# Reading a Binder Interface: A Minibinder Against a DUF1579 Protein

The feature to notice first on this target is a phenylalanine on a helix, a broad, flat, greasy side chain that several binder residues already share in the starting model. The target is a DUF1579 domain-containing protein from Burkholderiales, and the binder is a minibinder of 83 residues. The structures and binding effects described here were all computed, none was measured, and experiments would be needed to confirm them.

Target: MKLRSMAAAIFVAIAWPALAQPIDGRGGRFEDDLISNMEGRWSVTRQIRGTTVHNELNASWALAHQFLQVHMKDTQVPARYEALVLIGYVYSSQEYVAHWTDSFGAKFSAVGRGKRTGNMIEFRFEYPDGPFFNTFTWDPLSKTWQLRMESQASDGKRSLFAVDTLQRL

Starting design: LNLELSDNDEDVDEEFLAAMRQFVAENPPSEDNAELRELIQSVLGKADDDGDDDGKPPKVSTAAKRAFLYLLMIYESKQEQQQ

The predicted pose of the binder on its target:
Amino acid sequence: MKLRSMAAAIFVAIAWPALAQPIDGRGGRFEDDLISNMEGRWSVTRQIRGTTVHNELNASWALAHQFLQVHMKDTQVPARYEALVLIGYVYSSQEYVAHWTDSFGAKFSAVGRGKRTGNMIEFRFEYPDGPFFNTFTWDPLSKTWQLRMESQASDGKRSLFAVDTLQRL
Amino acid sequence: LNLELSDNDEDVDEEFLAAMRQFVAENPPSEDNAELRELIQSVLGKADDDGDDDGKPPKVSTAAKRAFLYLLMIYESKQEQQQ
């Protein structure tokens, strides 16, 4: 009976929800409708203290789809600035985690944490002299990202370090 | 728990201040270094104000350290392109 064979195949193909609900440390992929918009190649225009610099950004899934790897590189040849960032998710605390490393060396590397608000993730990095914020904002209309980088003083006032605009290549 | 971080931060601040003073001494004002010199003068002006009262060495914020390194990199890149 052809219908029984098709029903058996359909029944076997319907995997039960354990595969659709990843937990920390067990199977599953980091699947995210916001951060997935960053996948691919981007032109970066960075504004820092009245100066404009340019980077190319390449984002791809890494480590068995557990992290989005974000590689930023200065477009000058040879490149003077380079960053490698791994963005993941902690399901138990519902937090994004960013492991930030760059060409200024291990002293300045850090782990940032943040929660999603709409199309925005603000990663908070703790330093001895106060927090630093890397805020990624997706604009679905223009299909661009902004990265806004800010420090915070002990009086609670924020100061702008840099602003990046990402345009897809 | 945190002892080596406190000692290391103080030594790093002194290295940055020394590098900033050296830059100013070795590099006359130019259009290519105006932003970097302005940052350095702001940091060194703060250090003079903050360090006198309690005998502690002045502190350099993490943001100022990163800005100095980044603007220095930009300046050096411009010098290489002009050759």

That phenylalanine is F108. In the starting model, the binder's F16, K65, R66 and L69 all lay against it. Nearby, F104 and F161 added more aromatic surface, while the target's R49, R80 and K107 supplied positive charge. Most of the binder's contacts came from its third helix, centered on Y70, which touched R46, I48, V53, Y81 and F104. Each mutant below is compared with the current lead, the best design up to that point.

## 1. S61A, L69Q, S77E

Three substitutions were made together. In the starting design, S61, in a loop, just reached the target's D129. On helix 3, L69 sat against F104 and F108, and S77 hydrogen-bonded to Q76.

The mutant is predicted to impair binding, so the lead stayed as it was. The model did not place this mutant reliably, so its new contacts cannot be read. Q69 would put a polar group where L69 had met two aromatic rings, which may have contributed, but the three changes were not separated.

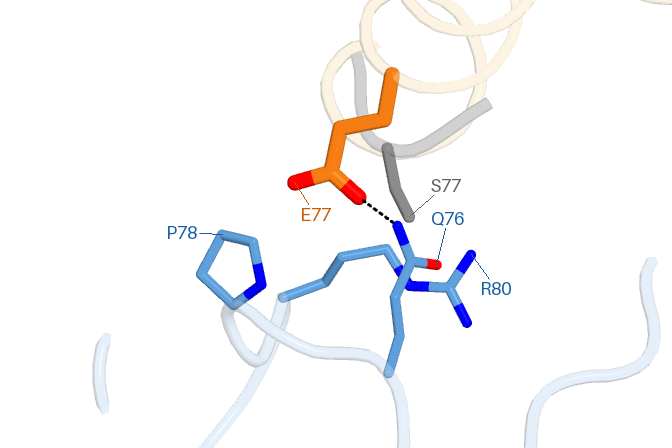
Close-up of S77E with the target's Q76, P78 and R80; the old side chain is gray, the new one orange and the target's residues blue. Each close-up shows one of several predicted models, with close polar atoms joined by dashes; the discussion ignores those that don't recur across predictions.

## 2. V12A

This single substitution trimmed V12, a helix 1 residue that made only slight contact with the target's K107.

Binding is predicted to stay about the same, and V12 was kept in the lead. A12 had no lasting contact with the target. The likely reason is that there was little contact to lose.

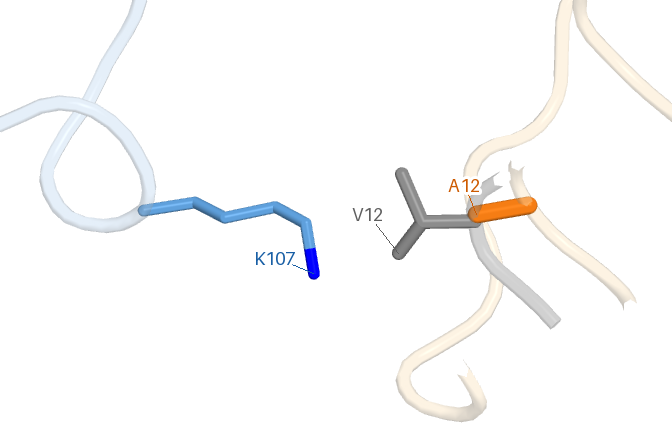
Close-up of V12A with the target's K107.

## 3. R66M

R66, on helix 3, formed a salt bridge with the target's D102 and also lay against F108 and F161. The substitution exchanged its charged side chain for an uncharged, flexible one.

The mutant is predicted to improve binding, and M66 was carried forward. The salt bridge was gone, but M66 now touched F104, F132 and F161. A nonpolar side chain probably suits this ring-lined surface better than a charged one. Elsewhere, the binder's S77 gained contact with R80.

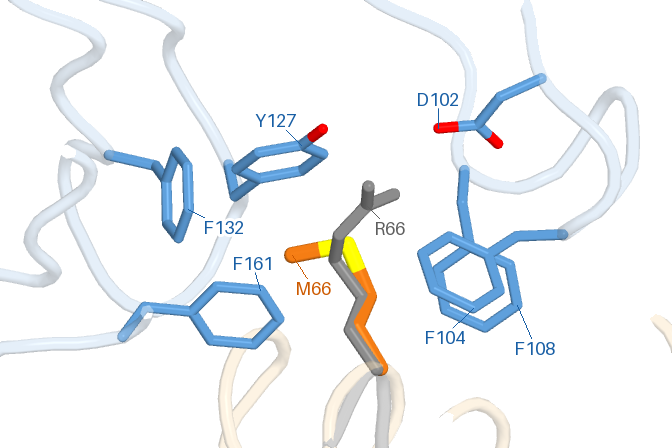
Close-up of R66M with the target's D102, F104, F108, Y127, F132 and F161.

## 4. S42E, A67Q, I74V

In the current lead, S42 on helix 2 had no steady contact with the target. On helix 3, A67 lightly touched R49 and F161, and I74 rested on V53 and R80.

Together, the three substitutions are expected to help, and all were carried forward. E42 formed a salt bridge with R49. Q67 lay along R49 and F161, and its side chain hydrogen-bonded to the backbone of F161. V74 kept V53, and its own backbone bonded to Q76, though S77 lost R80. The new polar contacts may explain the gain, but no single substitution can claim it.

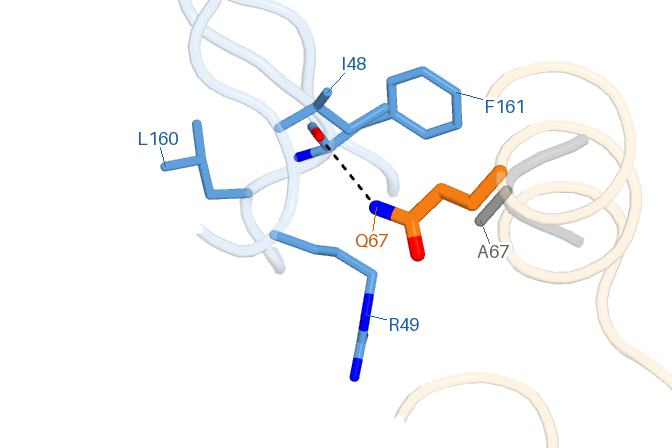
Close-up of A67Q with the target's I48, R49, L160 and F161.

## 5. E42D, T62K, M73F

E42 held its salt bridge with R49. T62, at the start of helix 3, touched F108 and Y127 and hydrogen-bonded to D129 through both its backbone and its side chain. M73 reached R80, Y81, S103 and F104.

This mutant is predicted to weaken binding by a large margin, and the lead did not change. With no dependable placement, the new contacts are unknown. Replacing T62 with a longer, charged lysine may have disturbed its compact set of contacts, but the other two substitutions could be just as responsible.

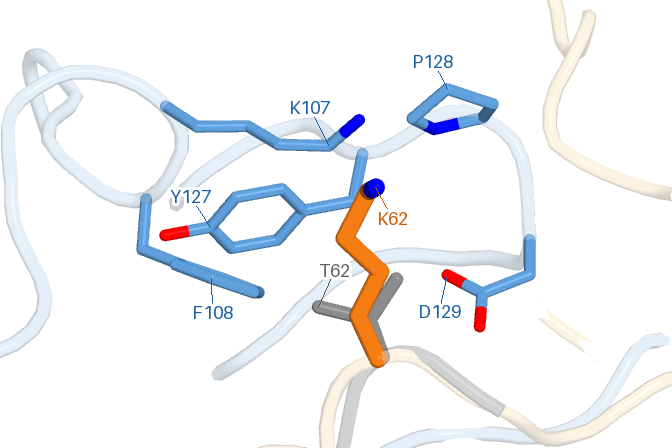
Close-up of T62K with the target's K107, F108, Y127, P128 and D129.

## 6. Q67E

This substitution was tested alone. Q67 touched R49 and F161 and held its side-chain hydrogen bond to the backbone of F161.

No real change in binding is predicted, and Q67 remained in the lead. E67 stayed against both residues but exchanged the hydrogen bond for a salt bridge with R49. E38 also formed a salt bridge with R49, E35 came to rest on it, and K78 made a backbone hydrogen bond to Q76. The new charge attraction perhaps offset the lost hydrogen bond.

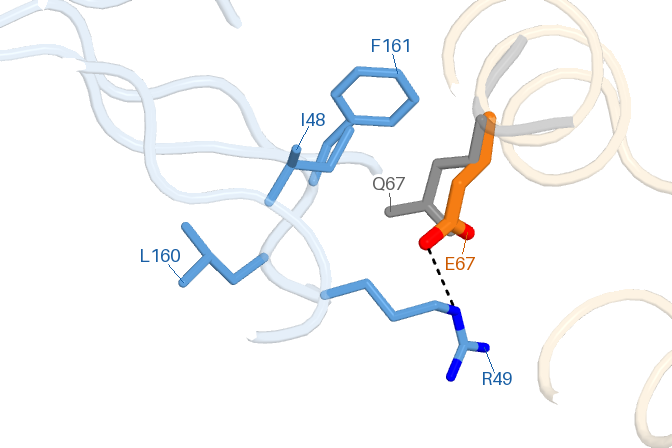
Close-up of Q67E with the target's I48, R49, L160 and F161.

## 7. V12D, L69W, Y70R

V12 now rested on K107, and L69 lay against F104 and F108. Y70 hydrogen-bonded to R46 and touched R46, I48, V53, Y81 and F104.

The combination is expected to hurt binding severely, and none of it was kept. The mutant's placement was too uncertain to read its contacts. One plausible factor is that R70 would bring positive charge toward the target's R46 in place of an aromatic ring. The effects of D12 and W69 cannot be told apart from it.

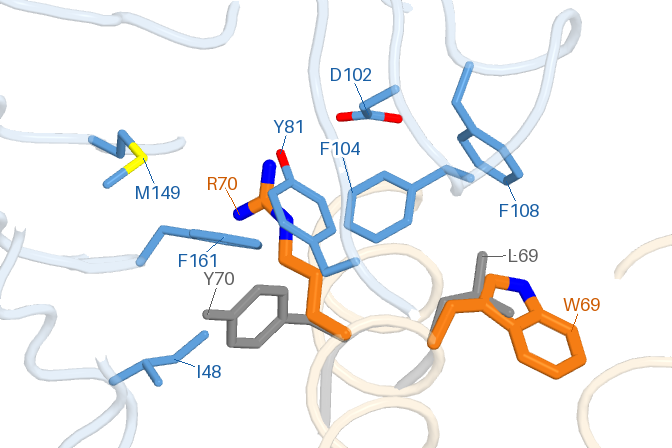
Close-up of Y70R and L69W, with the mutant laid onto the earlier design's pose, and the target's I48, Y81, D102, F104, F108, M149 and F161.

## 8. F16M, Q67N, L69E

F16 lay on F108, Q67 spanned R49 and F161 with its hydrogen bond to the latter's backbone, and L69 covered F104 and F108.

Binding is predicted to be far weaker, so the current lead was retained. The binder shifted on the target. M16 lost steady contact, N67 kept only F161, and E69 kept only F104. V12, M66 and V74 also lost contacts. Placing a negative charge among aromatic rings is a likely contributor, though the shorter N67 and the altered F16 may matter too.

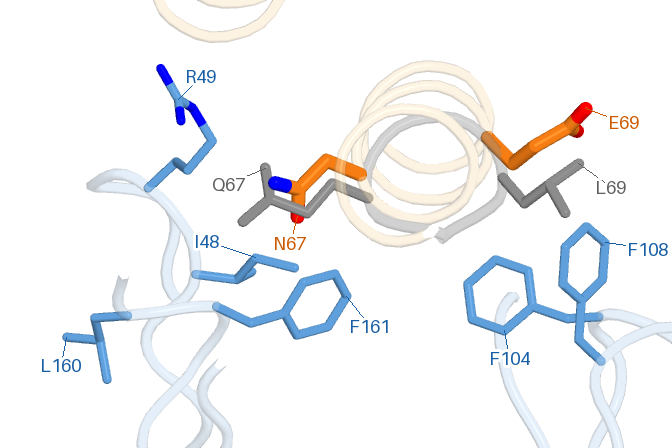
Close-up of Q67N and L69E with the target's I48, R49, F104, F108, L160 and F161.

## 9. L39K, K65H, M66A

L39, on helix 2, rested on R49, and K65 lay against F108. M66 touched five aromatic residues: F104, F108, Y127, F132 and F161.

The mutant is predicted to impair binding greatly, and the lead was unchanged. The pose moved. K39 had no steady contact, H65 kept F108, and A66 kept only F108 of its five partners. The salt bridge from E42 to R49 disappeared, despite some new contacts elsewhere. The much smaller A66 probably covered too little of the aromatic surface, although K39 may share the blame.

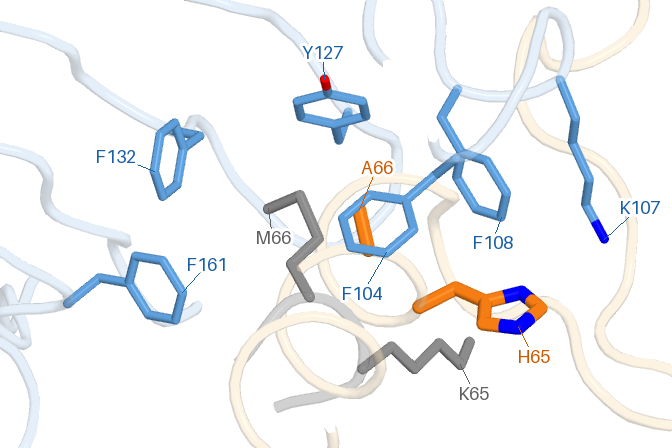
Close-up of M66A and K65H with the target's F104, K107, F108, Y127, F132 and F161.

## 10. E38K, E42S, Q67A

E38 was only just in reach of R49, E42 formed a salt bridge with it, and Q67 touched R49 and F161 while hydrogen-bonding to the backbone of F161.

This set is predicted to weaken binding, and E42 and Q67 stayed in the lead. K38 and S42 had no steady contact, and A67 made only light contact with R49 and F161. L39 also lost R49, and M66 lost F104. The loss of polar partners around R49 is a reasonable explanation, shared among the three substitutions.

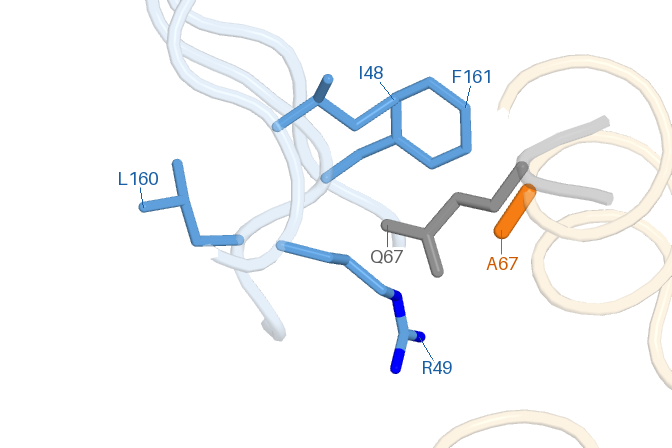
Close-up of Q67A with the target's I48, R49, L160 and F161.

## 11. F16L

F16, on helix 1, lay against the target's F108. Here it was replaced on its own.

The substitution is expected to hurt binding, and F16 was kept. L16 made no steady contact with the target. Leucine is nonpolar too, so the loss probably reflects its smaller, non-aromatic side chain.

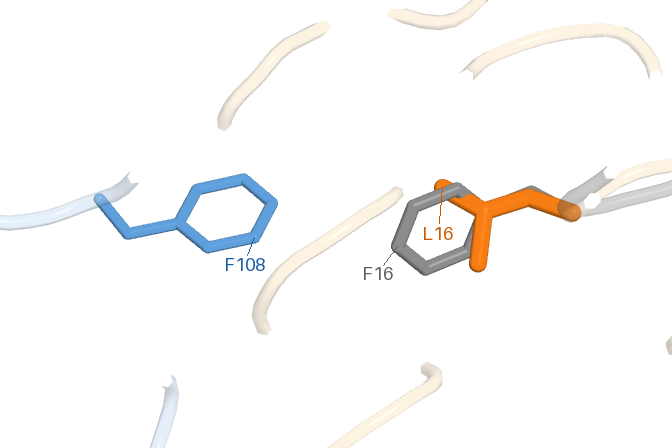
Close-up of F16L with the target's F108.

## 12. D11A, L69M, M73R

D11, on helix 1, had no steady contact with the target. L69 rested on F104 and F108, and M73 touched R80, Y81, S103 and F104.

Together these substitutions are predicted to strengthen binding, and all three joined the lead. M69 kept both phenylalanines. R73 kept only R80, while Q67 gained I48 and a hydrogen bond to R49. V74 moved from V53 to R80, and the binder's E80 lost its salt bridge with the target's R80. These contacts do not clearly explain the gain, particularly with R73 beside another arginine.

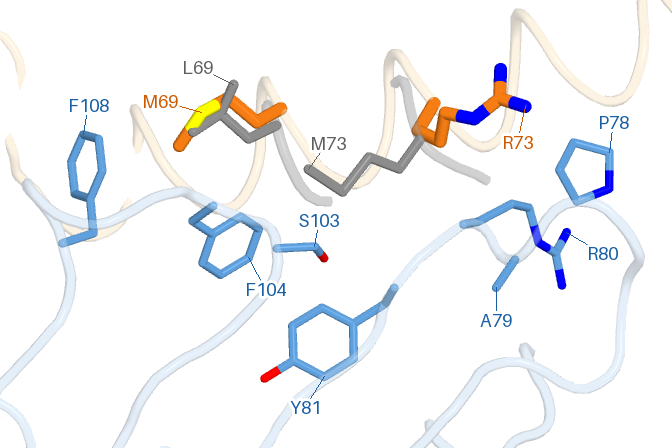
Close-up of M73R and L69M with the target's P78, A79, R80, Y81, S103, F104 and F108.

## 13. A63V

A63, on helix 3, was a small residue resting on the target's F161.

The substitution is predicted to impair binding, so A63 remained. V63 actually touched more of the target: F132, S151 and F161. Yet D9 lost its salt bridge with K107, and T62 and K65 both lost F108. The added bulk may have cost more at neighboring positions than it gained locally.

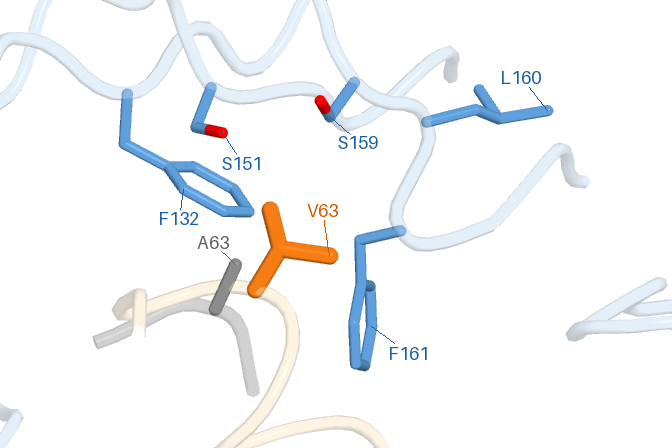
Close-up of A63V with the target's F132, S151, S159, L160 and F161.

## 14. V12N, E14K, D53K

V12 rested on K107. E14, on helix 1, and D53, in a loop, had no steady contact with the target.

Binding is predicted to be about level with the lead, which was left unchanged. N12 only grazed K107, and K14 and K53 stayed free of the target. L5 gained F108 and the backbone of S6 bonded to K107, while F16 and T62 lost F108. These gains and losses may have roughly balanced.

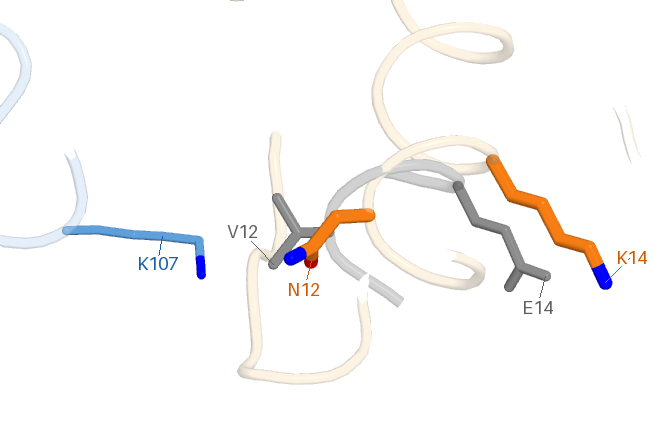
Close-up of V12N and E14K with the target's K107.

## 15. F16Y, E35Q, Q67M

F16 lay on F108, and E35, on helix 2, rested on G50. Q67 touched I48, R49 and F161, with side-chain hydrogen bonds to R49 and to the backbone of F161.

The mutant is expected to neither help nor hurt noticeably, and the lead was kept. Y16 and Q35 made only light contacts. M67 still covered I48, R49 and F161 but lost both hydrogen bonds. Its long nonpolar side chain may have compensated by keeping that surface covered.

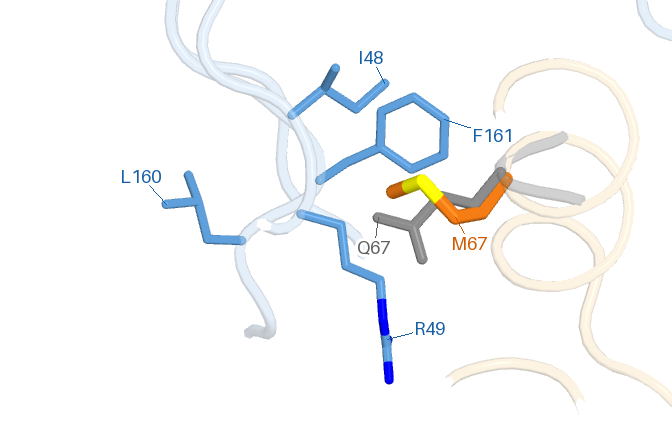
Close-up of Q67M with the target's I48, R49, L160 and F161.

## The final design

The best design overall is the lead set by mutant 12. It carries D11A, S42E, R66M, A67Q, L69M, M73R and I74V, and is predicted to bind far better than the starting design.

Final design: LNLELSDNDEAVDEEFLAAMRQFVAENPPSEDNAELRELIQEVLGKADDDGDDDGKPPKVSTAAKMQFMYLLRVYESKQEQQQ

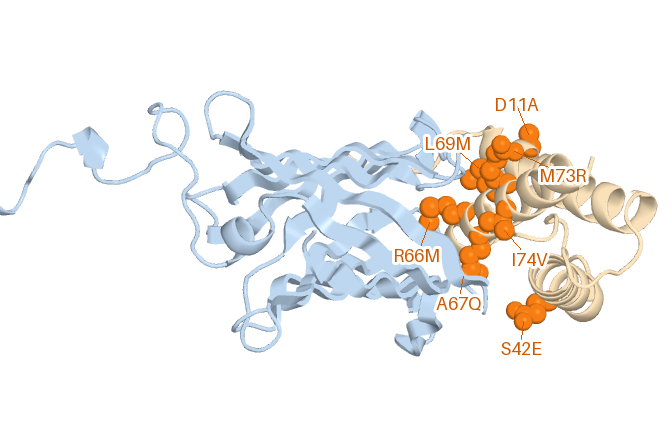
The whole final complex, with the target in pale blue, the binder in pale orange, and the side chains that differ from the start shown as orange spheres.

## What this target wants from a binder

The predictions favor a nonpolar core on helix 3 facing F104, F108 and F161. Position 66 has the clearest evidence: methionine improved on arginine when tested alone. Position 69 accepted leucine or methionine, while glutamine, glutamate and tryptophan appeared only in weaker combinations. Position 16 favors an aromatic residue: leucine alone was worse, and tyrosine was tolerated alongside other changes.

Around R49, the predictions favor E42 and a long side chain at 67, where glutamine, glutamate and methionine gave similar results. Shorter residues at 67 appeared only in losing combinations. T62 and Y70 are best kept, as their replacements came in sharply weaker groups, and A63 should stay small. Position 12 is tolerant, though aspartate there came in a failing group. R73 came with a gain that remains unexplained.

The main things to avoid are charge against the phenylalanines, lost contacts around R49, and extra bulk at position 63.